Interviewer: The target is bacterial L-2-amino-thiazoline-4-carboxylic acid hydrolase: MIKNEASDRGQHIKDLRDAIEHRATWFYYLVQEAKKRGLDYDFASDAITACGCFHGDSKYTKTDDLKAFAPEFVSDNVCNIFEMDTEVTDDEFNITFHYCPLVAAWKKLTDDEEEIAKLCDIAMDGDRGICSTFPDFEFELGKTIAKGDPICEVCFRKKQK

The starting nanobody, numbered sequentially along its chain, is: DVQLVESGGGLVQPGGSLRLSCAASGRTDSIHSMGWFRQAPGKEREFIGAIDIAKPIYYYALSEKGRFTISRDNSKNTLYLQMNSLRPEDTAVYYCAALLAREFITLENYDYWGQGTLVTVSS

The two are predicted to dock like this:
């Protein structure tokens, strides 16, 4: 069972969460229309990966140092939107999310929790795409709220050489 | 402009725990990050971990992963270092440091330092 309760972070964060819910709603209905036309999820995965690659190349300073990347990736707004706790070492940059506005939007649209978990995994292709523009980092998704876990776990790791 | 005072050091047996405190006063609104360092006799000063206060982001040295935890009491401008599973190699003077906000931030150079607190782990 999915549990996803927001804490009050003020009106500015509420407005940003509403905008993210709007994006998540677009994604949901695009997927539903694609399924009516016989498509699987590959089109969405490809598109969101491309979006991530674009942002990886345009929004972030290239670095091989997770301690330099982390404060660019976790902005003050992003931290409050998703209620993040973040830990960084030379080898790992670990983010724990306590709330997900995308899941909040999807829960309003469907009771199919398996589909919500799939949409979450595809949405993470944005972060996978960002990560792919950093040759020295690799991405790992752990627990997710969409799968019924109490948190989401996102990790950027230094590649072993 | 910023004063940092460490406390909580002392003698502890191997395997024991200690919690260090660092109280910040003065121009605390200007602090971007706070960190813990240590220096054993005859050794160079060693980074333990730090916090970027606004977000927050916690940074840890690999050698201390899992044993040491940084936390902060925002209402008191106090940084803590919880040290568990202490070993004789942890014997050192522990320093609190603060980095002020500026145009370009790195975690390598801190602007203000406390006097240090001695931790001795007997073997």
């Amino acid at each position: 069972m999915i549990k996803n309760e927001a804490s009050d972070r003020g009106q500015h964060i509420k407005d940003l969460r509403d905008a993210i819910e709007h994006r998540a709603t677009w994604f949901y209905y695009l997927v539903q229309e694609a399924k009516k036309r016989g498509l699987d999820y590959d089109f969405a995965s490809d598109a969101i990966t491309a979006c991530g690659c674009f942002h990886g190349d345009s929004k972030y300073t290239k670095t091989d140092d997770l301690k330099a990347f982390a404060p660019e990736f976790v902005s003050d707004n992003v931290c409050n939107i998703f209620e993040m706790d973040t830990e960084v070492t030379d080898d790992e940059f670990n983010i724990t999310f306590h709330y997900c506005p995308l899941v909040a939007a999807w829960k309003k649209l469907t009771d199919d929790e398996e589909e919500i978990a799939k949409l979450c995994d595809i949405a993470m292709d944005g972060d996978r795409g960002i990560c792919s523009t950093f040759p020295d980092f690799e991405f790992e998704l752990g627990k997710t709220i969409a799968k019924g876990d109490p948190i989401c776990e996102v990790c950027f790791r230094k590649k072993q050489k | 402009d910023v004063q940092l005072v460490e406390s909580g050091g002392g003698l502890v047996q191997p395997g024991g725990s200690l919690r260090l405190s660092c109280a910040a006063s003065g121009r605390t609104d200007s602090i971007h990050s706070m960190g813990w360092f240590r220096q054993a006799p005859g050794k160079e000063r060693e980074f333990i971990g730090a916090i970027d206060i606004a977000k927050p982001i916690y940074y840890y040295a690999l050698s201390e992963k899992g044993r040491f935890t940084i936390s902060r009491d925002n209402s008191k401008n106090t940084l803590y270092l919880q040290m568990n599973s202490l070993r004789p190699e942890d014997t050192a003077v522990y320093y609190c440091a603060a980095l002020l906000a500026r145009e370009f931030i790195t975690l390598e150079n801190y602007d203000y330092w406390g006097q240090g607190t001695l931790v001795t782990v007997s073997s």

All structures here are predicted, and every outcome comes from comparing computed interfaces, not from measurement.

Would nanobody Ile57 to Tyr be preferred over the starting parent?

Designer: No, the parent is predicted to bind far better. Ile57, in CDR2, rests against target Pro71 and Thr86. The mutant has no reliable placement, perhaps because the ring is too bulky there.

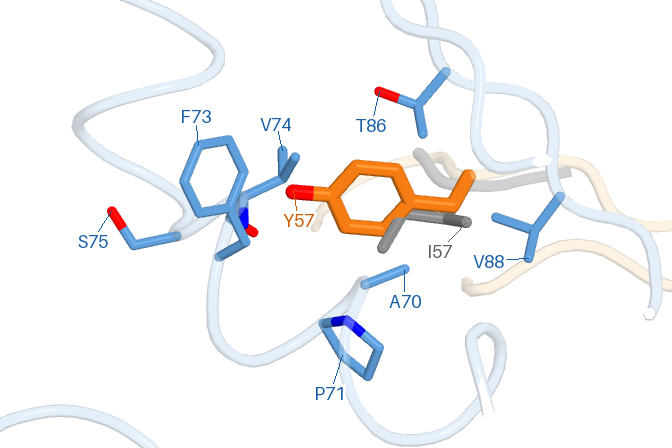
Ile57 to Tyr on the parent's pose, with the old side chain gray, the new one orange, and target residues, including Pro71 and Thr86, blue. Throughout, dashed lines are the polar contacts of just the one model drawn; the description keeps to bonds found in a majority of the models.

Interviewer: Should I worry that Lys55 to Phe might wreck binding?

Designer: Yes, binding is predicted to worsen sharply. This CDR2 lysine hydrogen-bonds to the backbone of target Pro71 and Val74 and lies along Val74, Ser75 and Asp76. A phenyl ring cannot donate those bonds, which may explain the mutant's uncertain pose.

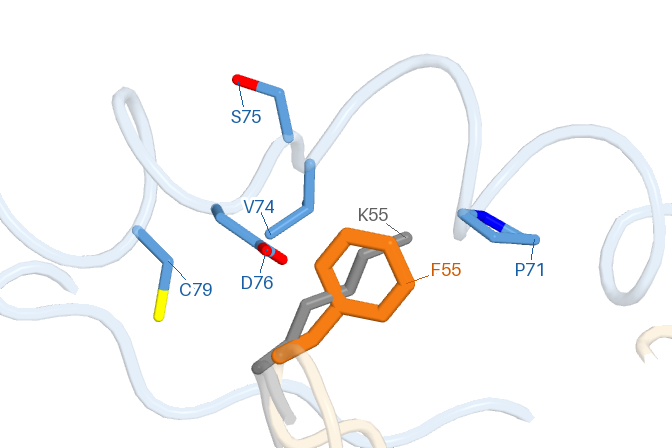
Lys55 to Phe on the parent's pose, near target Pro71, Val74 and Asp76.

Interviewer: How does Lys55 to Ile with Tyr58 to Asn fare?

Designer: It probably underperforms the parent badly, and no dependable complex emerges. Isoleucine lacks lysine's donor group. Tyr58, also in CDR2, pairs its backbone with target Thr86 and Val88 and leans on Glu87. Either mutation could contribute.

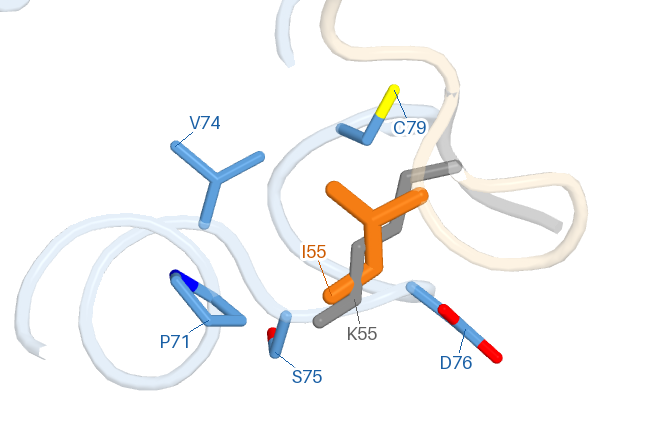
Lys55 to Ile on the parent's pose, near target Pro71 and Val74.

Interviewer: Does Lys55 to Leu push affinity up or down?

Designer: Far down, in the prediction, with no settled pose. Leucine offers hydrocarbon for packing, but that apparently cannot replace a charged tip bonding to the target backbone.

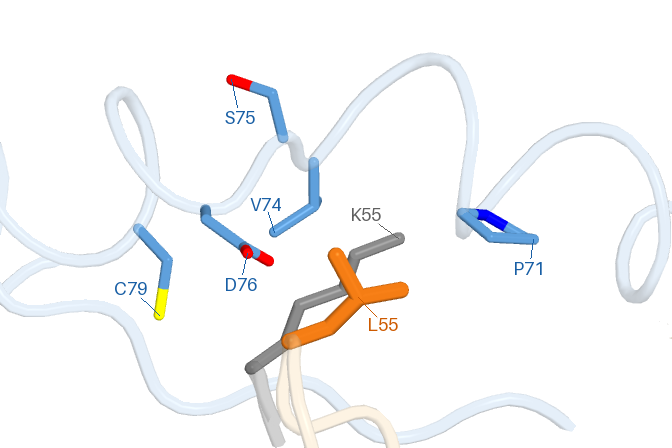
Lys55 to Leu on the parent's pose, beside target Val74, Ser75 and Asp76.

Interviewer: Do Lys55 to Arg and Pro56 to Asn together tighten or loosen the modelled complex?

Designer: They tighten it greatly, making this the new parent. Arg55 keeps the bonds to target Pro71 and Val74. Pro56 only grazes target Cys79 and Thr86, whereas Asn56 hydrogen-bonds to Asp85 and the Met84 backbone, and pairs its own backbone with Thr86. Ile57 also gains contact with target Val74. Replacing proline frees a backbone NH, plausibly extending the pairing along the target strand, though the credit belongs to both mutations together.

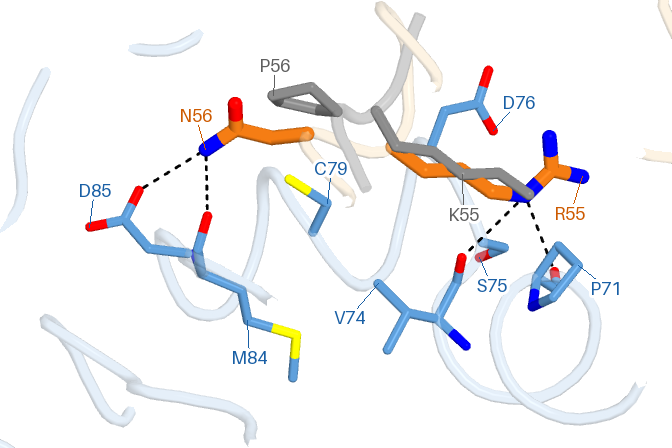
Lys55 to Arg and Pro56 to Asn, with target Pro71, Val74, Met84 and Asp85.

Interviewer: Following Tyr59 to Gln, how does the mutant compare with this parent?

Designer: It is predicted to bind far worse. Tyr59, in CDR2, lies against target Lys67 and Val88. Glutamine leaves the pose uncertain, suggesting that the broad ring supplies important packing between the target's helix and strand.

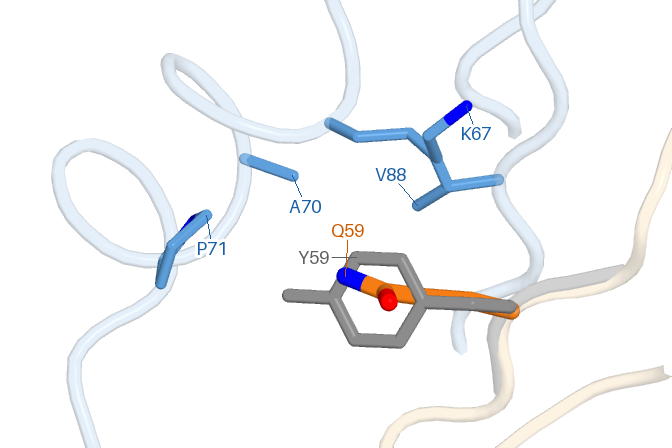
Tyr59 to Gln on the parent's pose, near target Lys67 and Val88.

Interviewer: Would Arg55 to Met be preferred?

Designer: No, the prediction strongly favors the parent and cannot place the mutant reliably. Methionine is long and flexible but cannot reproduce arginine's bonds to target Pro71 and Val74, so reach alone seems insufficient.

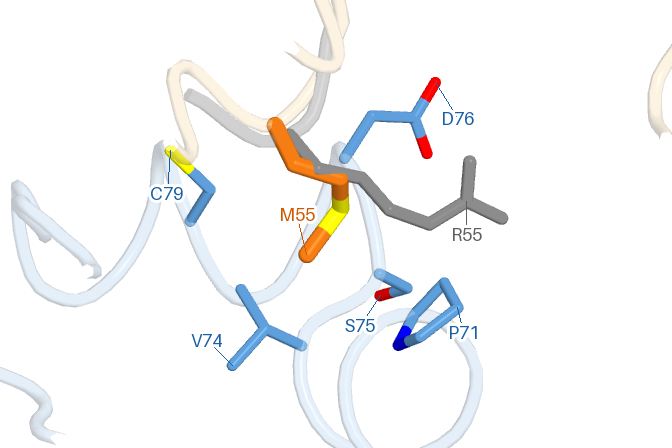
Arg55 to Met on the parent's pose, near target Pro71 and Val74.

Interviewer: Is Ile57 to Tyr a risk in the current parent?

Designer: Yes, predicted binding falls steeply again, without a trustworthy pose. Ile57 now nestles among target Ala70, Pro71, Val74 and Thr86, a largely nonpolar niche that probably cannot accommodate tyrosine.

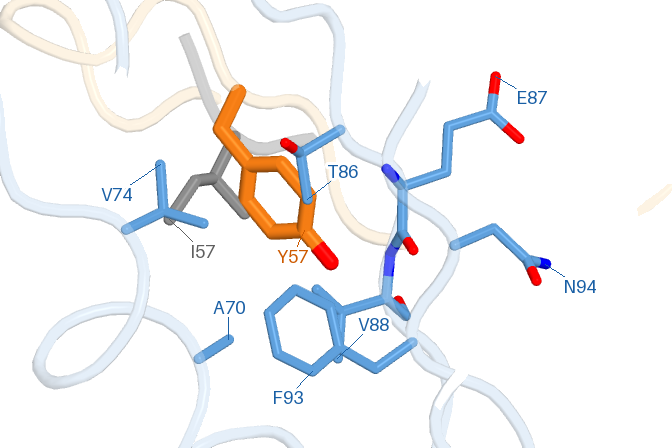
Ile57 to Tyr on the parent's pose, among target Ala70, Val74, Thr86 and Val88.

Interviewer: How do you rate Arg55 to Lys with Asn56 to Ser?

Designer: It probably falls far short of the parent. Lys55 keeps the bond to target Val74 and gains a salt bridge with Asp76, but loses the Pro71 bond. Ser56 retains backbone pairing with target Thr86 while losing the Met84 and Asp85 bonds. Simply avoiding proline appears not to be enough.

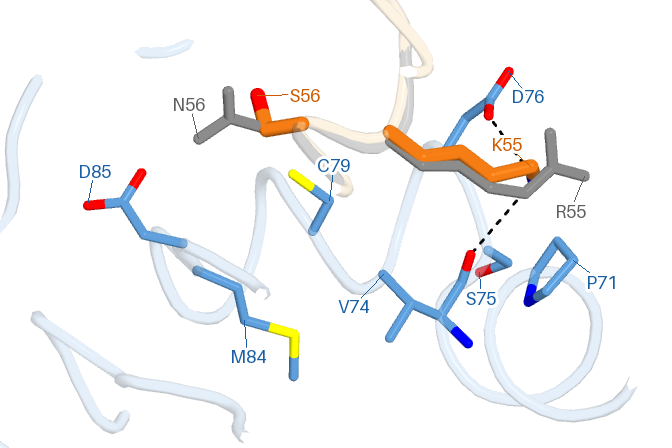
Arg55 to Lys and Asn56 to Ser, with target Val74, Asp76, Met84 and Asp85.

Interviewer: Which way does affinity move with Arg55 to Tyr and Asn56 to Ile?

Designer: Down a long way, by the prediction, and the docking is uncertain. The likely cost is removing both side chains that bond to target Pro71, Val74, Met84 and Asp85, but their shares cannot be separated.

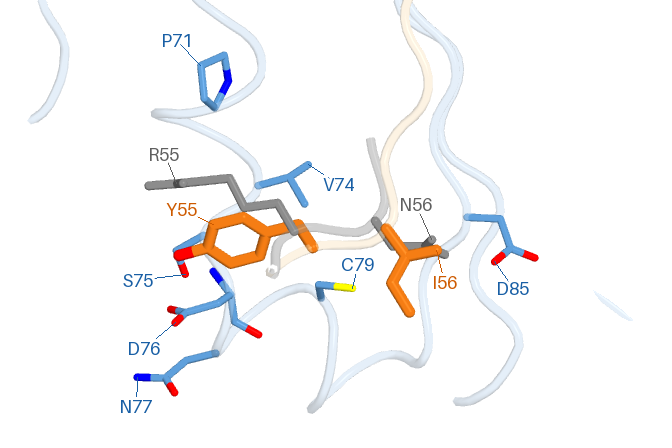
Arg55 to Tyr and Asn56 to Ile on the parent's pose, near target Pro71, Val74 and Asp85.

Interviewer: Does Asn56 to Met tighten or loosen the modelled complex?

Designer: It loosens it. Met56 keeps backbone pairing with target Thr86 and touches Cys79, but gives up the Met84 and Asp85 bonds. Elsewhere, Arg55 gains a salt bridge to target Asp76, and nanobody Phe104 meets target Ala68. These additions apparently do not repay the loss of asparagine's amide.

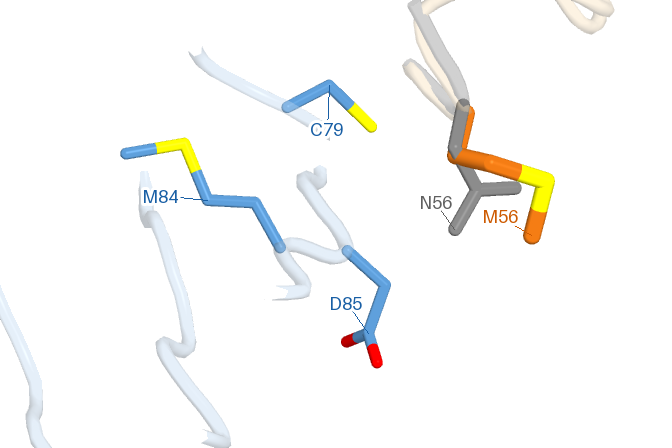
Asn56 to Met, with target Cys79, Met84 and Asp85.

Interviewer: After Arg55 to Ile, how does binding compare?

Designer: It is expected to be far weaker, with no convincing pose. Like the other uncharged replacements here, isoleucine presumably cannot satisfy the backbone carbonyls of target Pro71 and Val74.

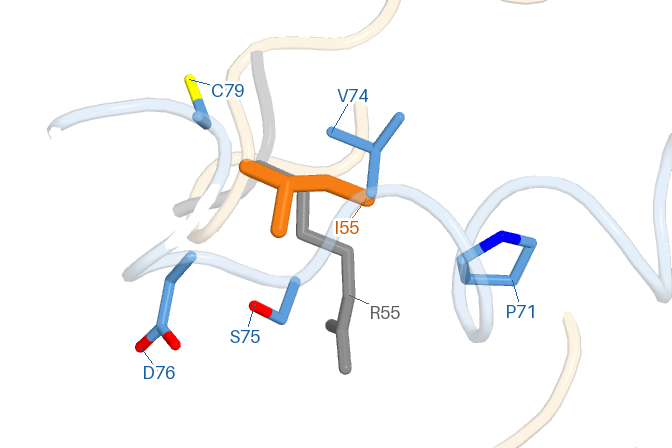
Arg55 to Ile on the parent's pose, beside target Pro71 and Val74.

Interviewer: Would Tyr58 to Lys be preferred over the parent?

Designer: Yes, it is predicted to bind better and becomes the parent. Backbone pairing with target Thr86 and Val88 persists, and Arg55 gains a salt bridge to target Asp76. A positive charge may suit the acidic target strand carrying Asp85 and Glu87, although Lys58 shows no salt bridge itself.

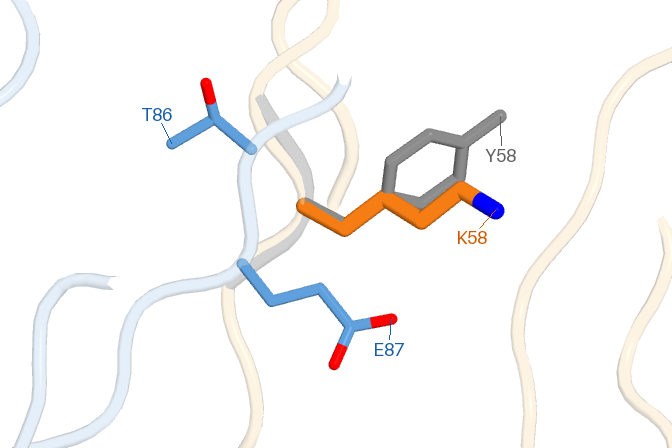
Tyr58 to Lys, with target Thr86 and Glu87.

Interviewer: Should I worry about Arg102 to Ser with Tyr110 to Val?

Designer: No, predicted binding improves, and both CDR3 mutations carry forward. Arg102's salt bridge to target Asp76 disappears, as does Arg55's. Ser102 makes no steady target contact, nor does either residue at 110. The contacts do not explain this gain.

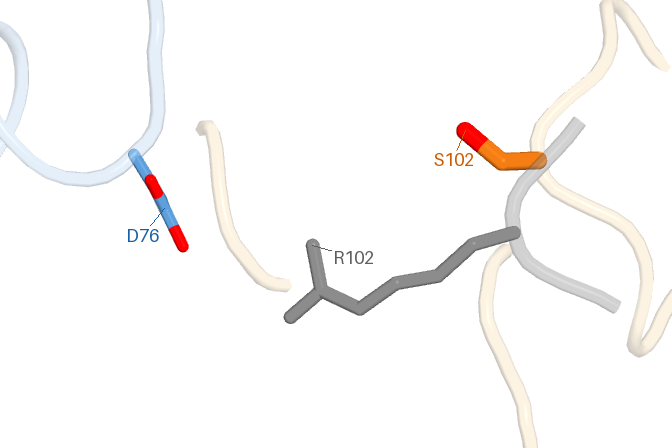
Arg102 to Ser, with target Asp76.

Interviewer: How do Leu99 to Gly and Phe104 to Leu affect the nanobody?

Designer: The mutant probably matches the parent, which stays. In CDR3, position 99 has no lasting target contact either way. Leu104 rests against target Lys67 as phenylalanine does, so either nonpolar side chain may serve.

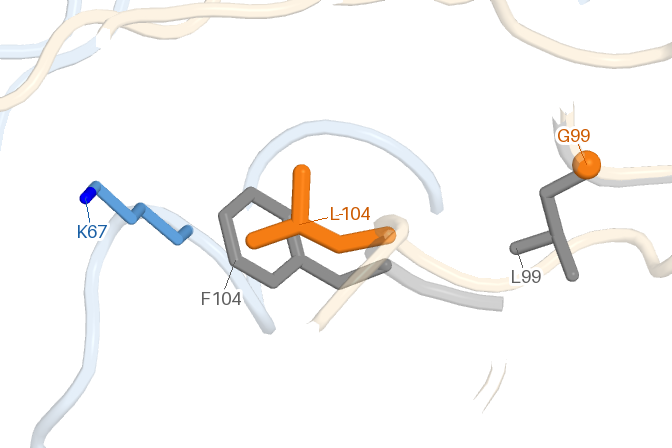
Phe104 to Leu and Leu99 to Gly, with target Lys67.

Interviewer: Which design ranks best overall?

Designer: The one carrying Arg55, Asn56, Lys58, Ser102 and Val110, predicted to bind far better than the start and with a confidently modelled interface: DVQLVESGGGLVQPGGSLRLSCAASGRTDSIHSMGWFRQAPGKEREFIGAIDIARNIKYYALSEKGRFTISRDNSKNTLYLQMNSLRPEDTAVYYCAALLASEFITLENVDYWGQGTLVTVSS

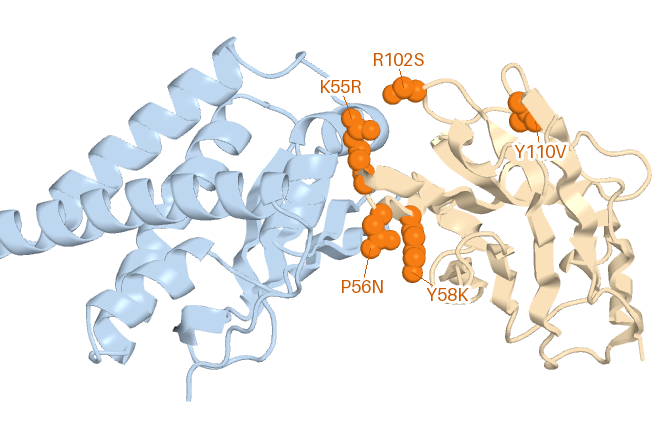
The final complex, with the target pale blue, the nanobody pale orange, and side chains differing from the start as orange spheres.

Interviewer: What does this target want from a binder?

Designer: The predictions favor a CDR2 edge paired with the target strand, with the backbones of nanobody residues 56, 58 and framework Tyr60 bonding to target Thr86 and Val88. They favor Arg55, a long, positive donor for the target's Pro71 and Val74 carbonyls, together with Asn56, whose amide can reach target Met84 and Asp85. Nanobody position 57 suits a compact hydrophobe like isoleucine, 58 does better with lysine than tyrosine, and 59 suits an aromatic ring against target Lys67 and Val88.

They disfavor hydrophobic or aromatic residues at 55, losing the amide at 56, tyrosine at 57 and glutamine at 59. A salt bridge to target Asp76 is a poor guide, since gaining one accompanies both better and worse predicted binding.